Designing a nanobody against a histidine phosphatase family protein

The nanobody in this tutorial covers a patch of a histidine phosphatase family protein where helices meet strands and loops. Leucine, valine and alanine make much of this surface nonpolar, with acidic side chains lying among them.

Target sequence: MLRHCGAVARTSAQDGEADRPLTAAGRVQAGLLADILAAYGPAAVLSSPSLRCMETVDPYCRRAGVAVEVVPALSEEGHAEQPGAAAELIKVLVADGTPVIVCTHRPVLPGLLAAVGRDAQPGRDHGELLLPGEFVALHVADGRVAAADRHAPYPTGG

Starting nanobody sequence: QVQLVESGGGLVQAGDSLRVSCAGSGFLFIIYQMGWFRQAPGKEREFVASINIFGRTDYADSVRGRFTISRDNAESMMYLQMNSLKPEDTAVYYCAARSYSLDTRPRLGEVDYWGQGTQVTVSS

Folding the sequences together gives this model.
């Protein structure tokens, strides 16, 4: 599960929320992220339709020669309209076992993590929100999550 | 490279049964709402049946109780079992795929991928 890389602030986006692009630093993060994601082997790519999610996964998709699957339920708007939809989708993916990259947004992530048994618990998840460009790799065996690894965003040094 | 390929159409007598199939490739089948539409000569393409990623089904009133939609995610296949066929069921039947979003009946404009269609003809 991946949160999109750094995007322009909402106060600067006159083209609407879905059209907010990555910053220059966010694009650098997305390029470096492609190498890290590729190390997990081939994967299908599911993304929110928002520009910032699409741009986050684009370097990986170009490198791997795969098309992105656009999933409106992963968007903030789709989540607001049907809050359980993305979580139910993730349960289907885990049960199937197909390797996937899922790129989405902060408000959608807690439900996805809870759906796979990684819900926030008091005292265990202090400040462990996914940052832009951060992801959790879920290792699935026999239709269940067997392990999880958290990957901090690659720092963009100047 | 997305492909939806229908098969199993043909000519049958009224009251007969027929099963049409759709093979999907080039996309992640398990996350798509799948469906069947049909088009009779001189008419608009109309909804027949859909099945979402959880297996929940929806049917047009004209076919409810006679037609059964199903999917096999392991084989990337969708089926339409058509029983008690009537001459008014004569049409080209199209396989349709829509990416998962809201759990609603797909409209024509919401379909992401179409098959080429298979002819079903029911003689009286």

Numbering is sequential along each chain and follows no antibody scheme. The binder's CDR1 loop meets target Leu46, Glu69, Leu89, Leu93 and Asp96, while CDR2 lies against Glu88, Leu89 and Val92, and CDR3 reaches Ala85 and Leu89. All structures and outcomes here are computed predictions of the interface, untested by experiment.

Each step alters the best design so far, called the parent, and is compared with it. Changes are always in the binder.

1. What do R98D and L102I do together in CDR3? Arg98 has no lasting contact with the target, and Leu102 only grazes target Gln82. Result: the pair underperforms in silico and is dropped. Neither new residue holds a contact, and binder Tyr100 stops packing against target Ala85. The charge reversal or the new branching may shift the loop, but their effects cannot be separated.

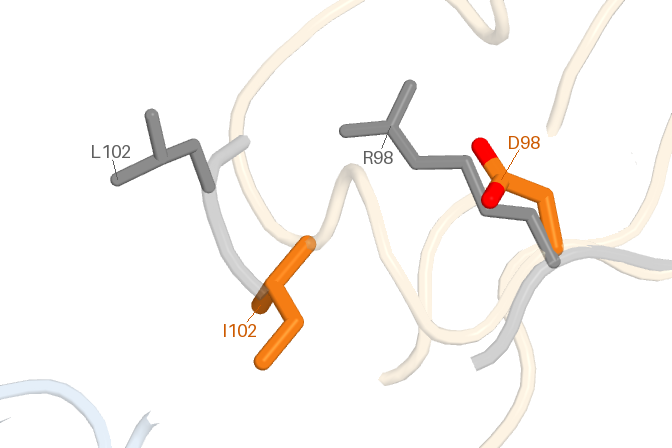
R98D and L102I, with the old binder laid onto the new pose, show old side chains in gray and new in orange; target residues, blue in close-ups, are too distant to appear here. These views use one predicted model apiece and draw its polar contacts as dashes; the discussion ignores those that don't recur across predictions.

2. How does Y32L fare? In CDR1, Tyr32 lies against target Glu69 and hydrogen-bonds to it. Result: the modelled interaction gets much weaker, and the parent stays. No reliable pose emerges. Leucine has neither the ring nor the hydroxyl, so it probably makes a poor partner for the glutamate.

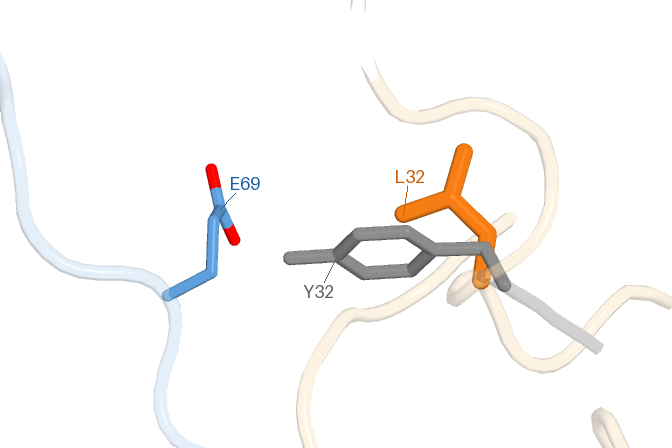
Y32L is shown beside target Glu69.

3. What happens with L28V and I31F together? Leu28 rests on target Glu69 and makes a backbone hydrogen bond to it, while Ile31 touches target Leu46, Glu69 and Leu89. Result: the pair is expected to reduce affinity sharply and is discarded. The binder cannot be placed with confidence. Valine may be too short, phenylalanine too bulky, or both.

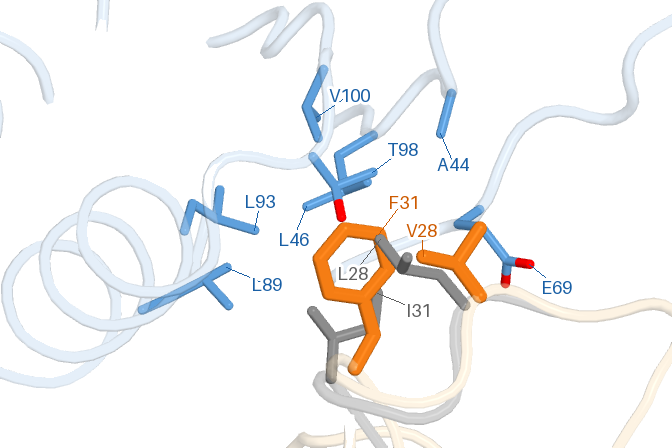
L28V and I31F appear with target residues including Leu46, Glu69 and Leu89.

4. What does a proline do in CDR3, through S101P? Ser101 only brushes target Gln82. Result: predicted binding is about the same, so the parent is retained. Pro101 settles against target Ala85. The loop seems to tolerate the rigid residue, but the added contact brings no clear benefit.

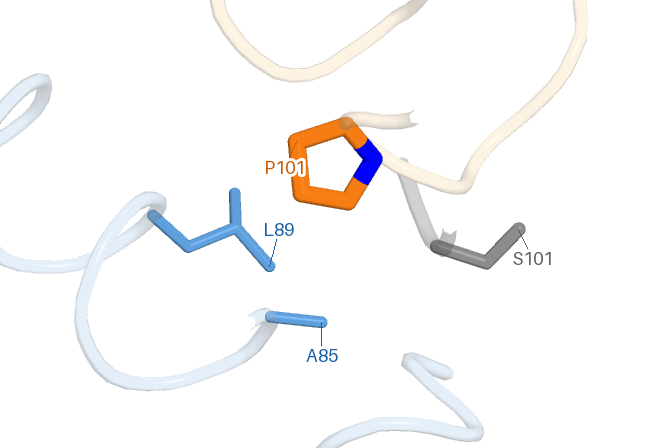
S101P is shown with target Ala85 and Leu89, the old binder laid onto the new pose.

5. What follows from combining L28G with I30L? Leu28 contacts target Glu69, and Ile30 leans on target Leu93 and Asp96. Result: the variant underperforms heavily in silico and is set aside. Its pose is uncertain. Glycine removes a side chain and may loosen CDR1, although this step cannot assign the loss to either change.

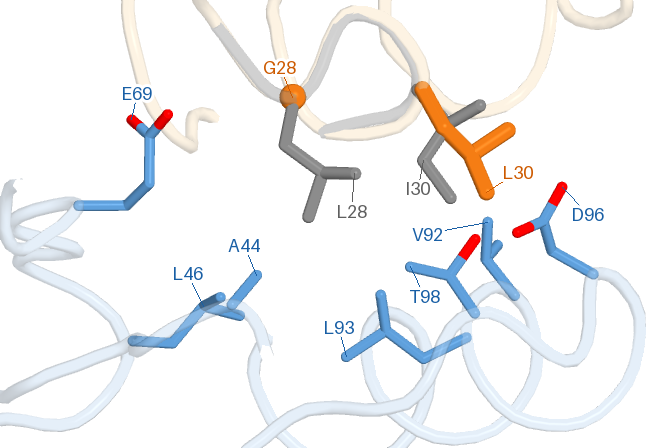
L28G and I30L appear near target Glu69, Leu93 and Asp96, the variant laid onto the parent's pose.

6. How does a positive charge fare near this acidic surface, with L28R? The parent's leucine packs against target Glu69 and bonds to it through the backbone. Result: the modelled interaction gets weaker, and leucine stays. There is no dependable pose from which to read contacts, but charge alone appears not to replace the leucine's fit.

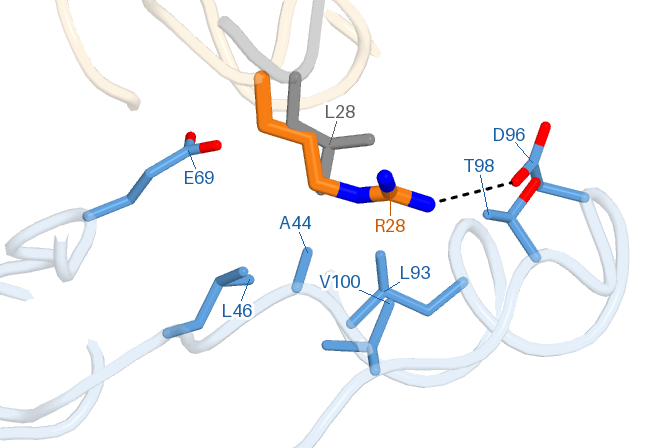
L28R is shown with target residues including Glu69, Asp96 and Thr98.

7. What about lysine, with L28K? It replaces the same leucine beside target Glu69. Result: this change is expected to reduce affinity and is not kept. Lys28 retains the backbone bond, forms a salt bridge with target Asp96, hydrogen-bonds to target Thr98 and touches target Val100. Elsewhere, binder Ser101 gains a hydrogen bond to target Gln82, while binder Ile53 loses target Leu89. These contacts do not readily explain the decline; stripping water from the charged amine may cost more than the new bonds repay.

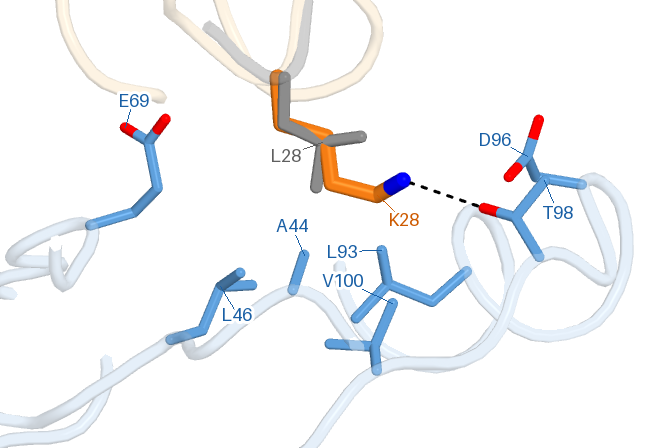
L28K is shown with target residues including Glu69, Asp96, Thr98 and Val100.

8. What does an aromatic ring do in CDR3, with L102Y? Leu102 makes only glancing contact with target Gln82. Result: the variant is roughly level with the parent in silico and is not adopted. Tyr102 lies against Gln82 and makes a backbone hydrogen bond to it. Contact with this polar loop residue may simply replace similar interactions with water.

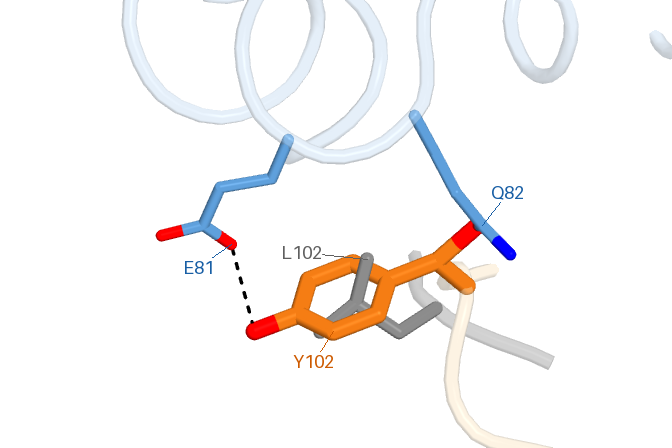
L102Y appears beside target Glu81 and Gln82.

9. What happens when Y32G removes a side chain? Tyr32 supplies both packing and a hydrogen bond to target Glu69. Result: the modelled interaction gets far weaker, so tyrosine remains. The prediction finds no convincing pose. Together with step 2, this suggests that the ring, its hydroxyl or both help anchor CDR1.

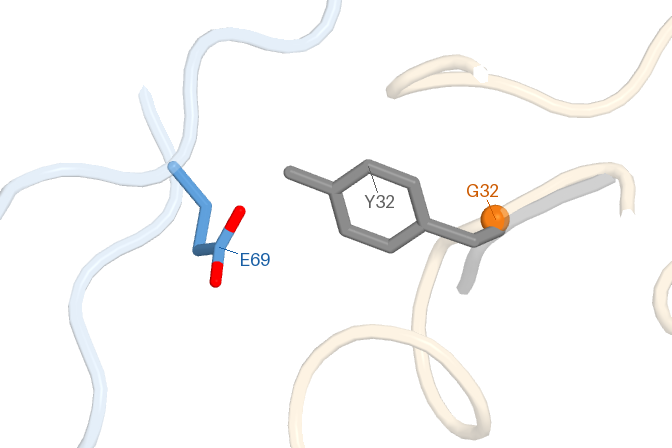
Y32G is shown with target Glu69, the variant laid onto the parent's pose.

10. How does a small polar residue fare, with L28S? The outgoing leucine offers target Glu69 packing and a backbone hydrogen bond. Result: the variant underperforms by a wide margin in silico and is dropped. Its placement is unreliable. Serine fares worse than arginine or lysine, perhaps because their long carbon chains partly imitate leucine.

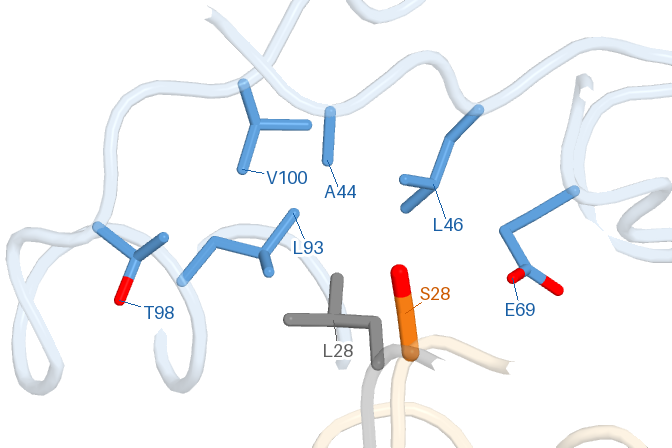
L28S appears with target residues including Leu46, Glu69 and Val100.

11. What comes of removing a hydroxyl with Y100F? In CDR3, Tyr100 hydrogen-bonds to the backbone of target Ala85 and packs against Ala85 and Leu89. Result: the change is expected to enhance affinity, and the variant becomes the parent. Phe100 gives up the bond, keeps both packing partners and adds target Ala73. A wholly nonpolar ring probably suits this alanine and leucine surface better.

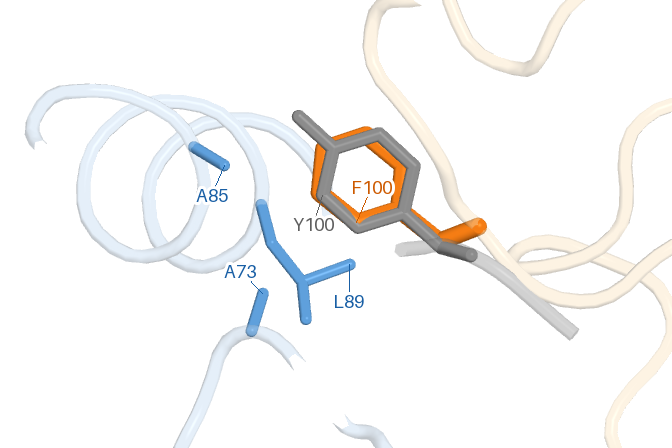
Y100F is shown with target Ala73, Ala85 and Leu89.

12. What does S99I do next door? Ser99 has no persistent contact with the target. Result: the modelled interaction gets stronger, and S99I joins Y100F in the parent. Ile99 reaches target Val71 and Pro72. Its larger, branched side chain likely covers a nonpolar stretch of loop that serine leaves unused.

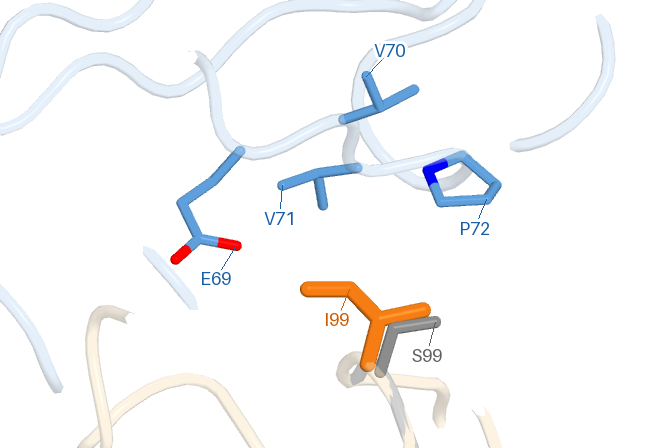
S99I appears alongside target Glu69, Val70, Val71 and Pro72.

13. How does an aliphatic side chain compare with a ring, in F100L? Phe100 touches target Ala73, Ala85 and Leu89. Result: leucine underperforms badly in silico, and phenylalanine stays. Leu100 keeps Ala85 and Leu89 but misses Ala73. Binder Ile31 and Tyr32 also lose their packing against target Glu69, and binder Ile99 loses target Pro72, suggesting that the ring helps seat both CDR1 and CDR3.

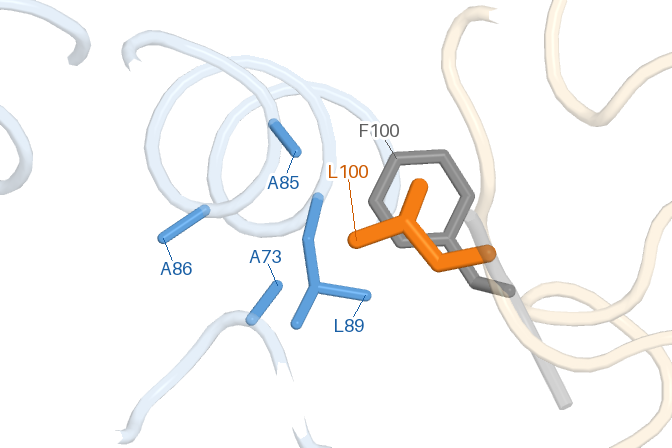
F100L is shown with target Ala73, Ala85, Ala86 and Leu89.

14. What does the same swap do in CDR2, as F54L? Phe54 lies against target Glu88 and Val92. Result: predicted affinity is essentially unchanged, and the parent stands. Leu54 only skims those residues, and binder Phe100 loses target Ala73. The thinner contacts do not explain the even outcome, but this ring seems less important than the one at position 100.

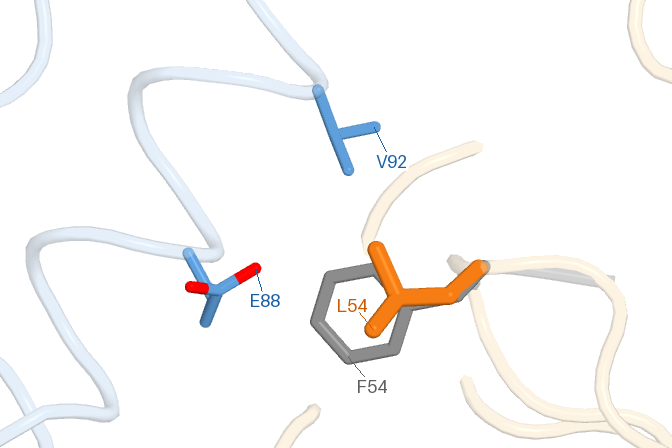
F54L appears beside target Glu88 and Val92.

15. What happens when L28V is paired with Y32M? Both original residues pack against target Glu69 and hydrogen-bond to it, Leu28 through the backbone. Result: the modelled interaction gets much weaker, and the pair is rejected. Val28 touches target Leu46 instead, while Met32 meets Glu69 without a hydrogen bond. Binder Ile31 loses Glu69, Ile99 loses target Pro72, and Leu102 loses a backbone bond that the parent now makes to target Gln82. New contacts, binder Leu102 against target Glu88 and a hydrogen bond from binder Tyr113 to Glu69, do not compensate. Disruption around Glu69 is a plausible cause, though neither change is isolated.

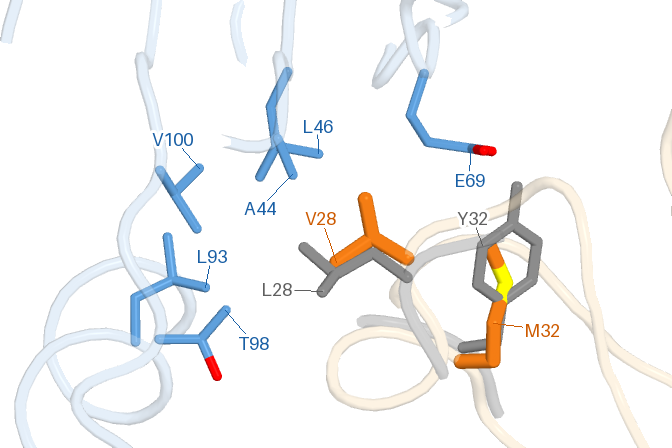
L28V and Y32M are shown with target residues including Leu46 and Glu69.

16. What do I30L and Q33L do together in CDR1? Ile30 contacts target Leu93 and Asp96, whereas Gln33 has no stable target partner. Result: the pair outperforms the parent in silico, and both changes are carried forward. Leu30 touches only Asp96, and Leu33 makes no lasting contact, so the contacts do not explain the gain and neither change can take the credit. Leucine's acceptability here does hint that glycine is the main problem in step 5.

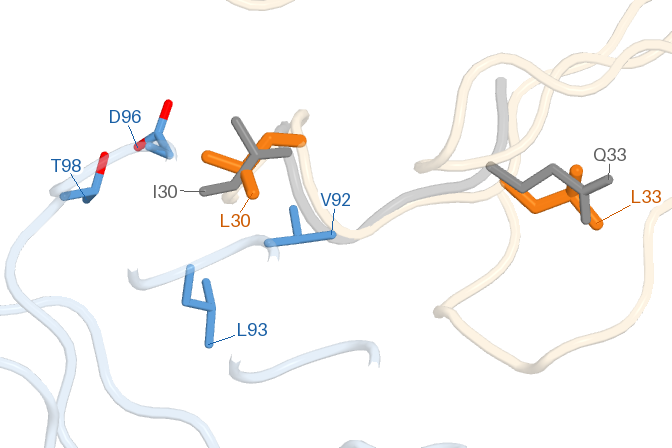
I30L and Q33L appear with target Val92, Leu93, Asp96 and Thr98.

17. How does L102I fare alone? In this parent, Leu102 rests on target Gln82 and Ala85 and makes a backbone hydrogen bond to Gln82. Result: the change is expected to reduce affinity, so leucine stays. Ile102 keeps the packing but loses the bond, and binder Asp103 loses its own hydrogen bond to Gln82. Branching next to the backbone may pull this stretch out of alignment.

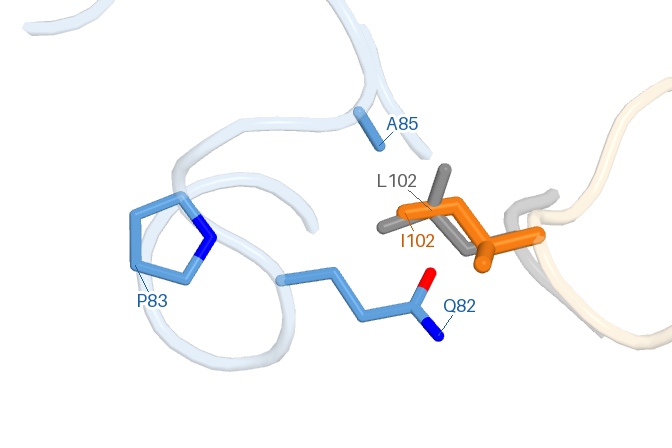
L102I is shown with target Gln82, Pro83 and Ala85.

18. What does a negative charge do in CDR3, with I99D? Ile99 sits against target Val71 and Pro72. Result: the modelled interaction gets far weaker, and the parent is retained. Asp99 merely grazes target Val70. Binder Phe100 gains target Val71, but binder Ile31 loses target Glu69, and binder Leu102 and Asp103 lose their bonds to target Gln82. A carboxylate probably suits this nonpolar spot poorly and may be repelled by Glu69.

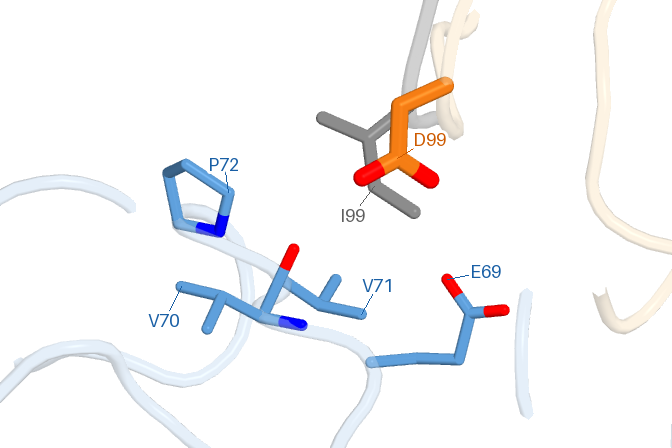
I99D appears alongside target Glu69, Val70, Val71 and Pro72.

The best design is the parent from step 16, carrying I30L, Q33L, S99I and Y100F. It far outperforms the starting nanobody in silico, and its interface is predicted with confidence.

Final sequence: QVQLVESGGGLVQAGDSLRVSCAGSGFLFLIYLMGWFRQAPGKEREFVASINIFGRTDYADSVRGRFTISRDNAESMMYLQMNSLKPEDTAVYYCAARIFSLDTRPRLGEVDYWGQGTQVTVSS

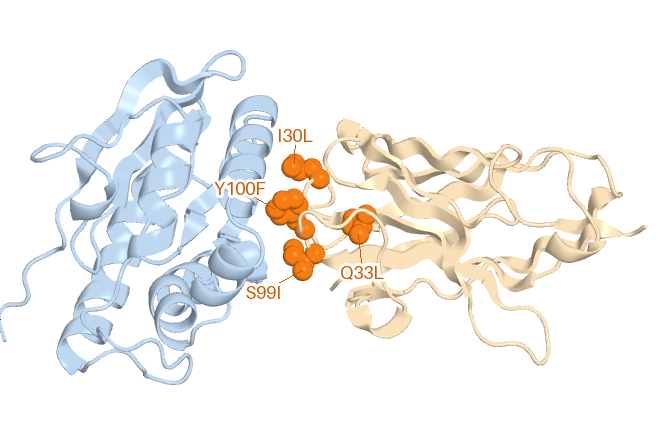
The final complex shows the target in pale blue and the binder in pale orange, with side chains that differ from the start as orange spheres.

The predictions favor a binder whose CDR1 gathers around target Glu69, with leucine at 28 and tyrosine at 32 supplying packing and hydrogen bonds. Binder Ile31 links this region to target Leu46 and Leu89, though it is never changed alone. Leucines at 30 and 33 are favored as a pair. In CDR2, Ile53 and Phe54 cover target Val92, and leucine serves about equally well at 54.

In CDR3, the predictions favor a nonpolar side chain such as isoleucine at 99, against target Val71 and Pro72, and an aromatic ring at 100, preferably phenylalanine, against target Ala73, Ala85 and Leu89. Binder Leu102 and Asp103 complete the interface with hydrogen bonds to target Gln82. The computed outcomes argue against small or positively charged residues at 28, loss of the tyrosine at 32, aspartate at 99, leucine at 100 and isoleucine at 102.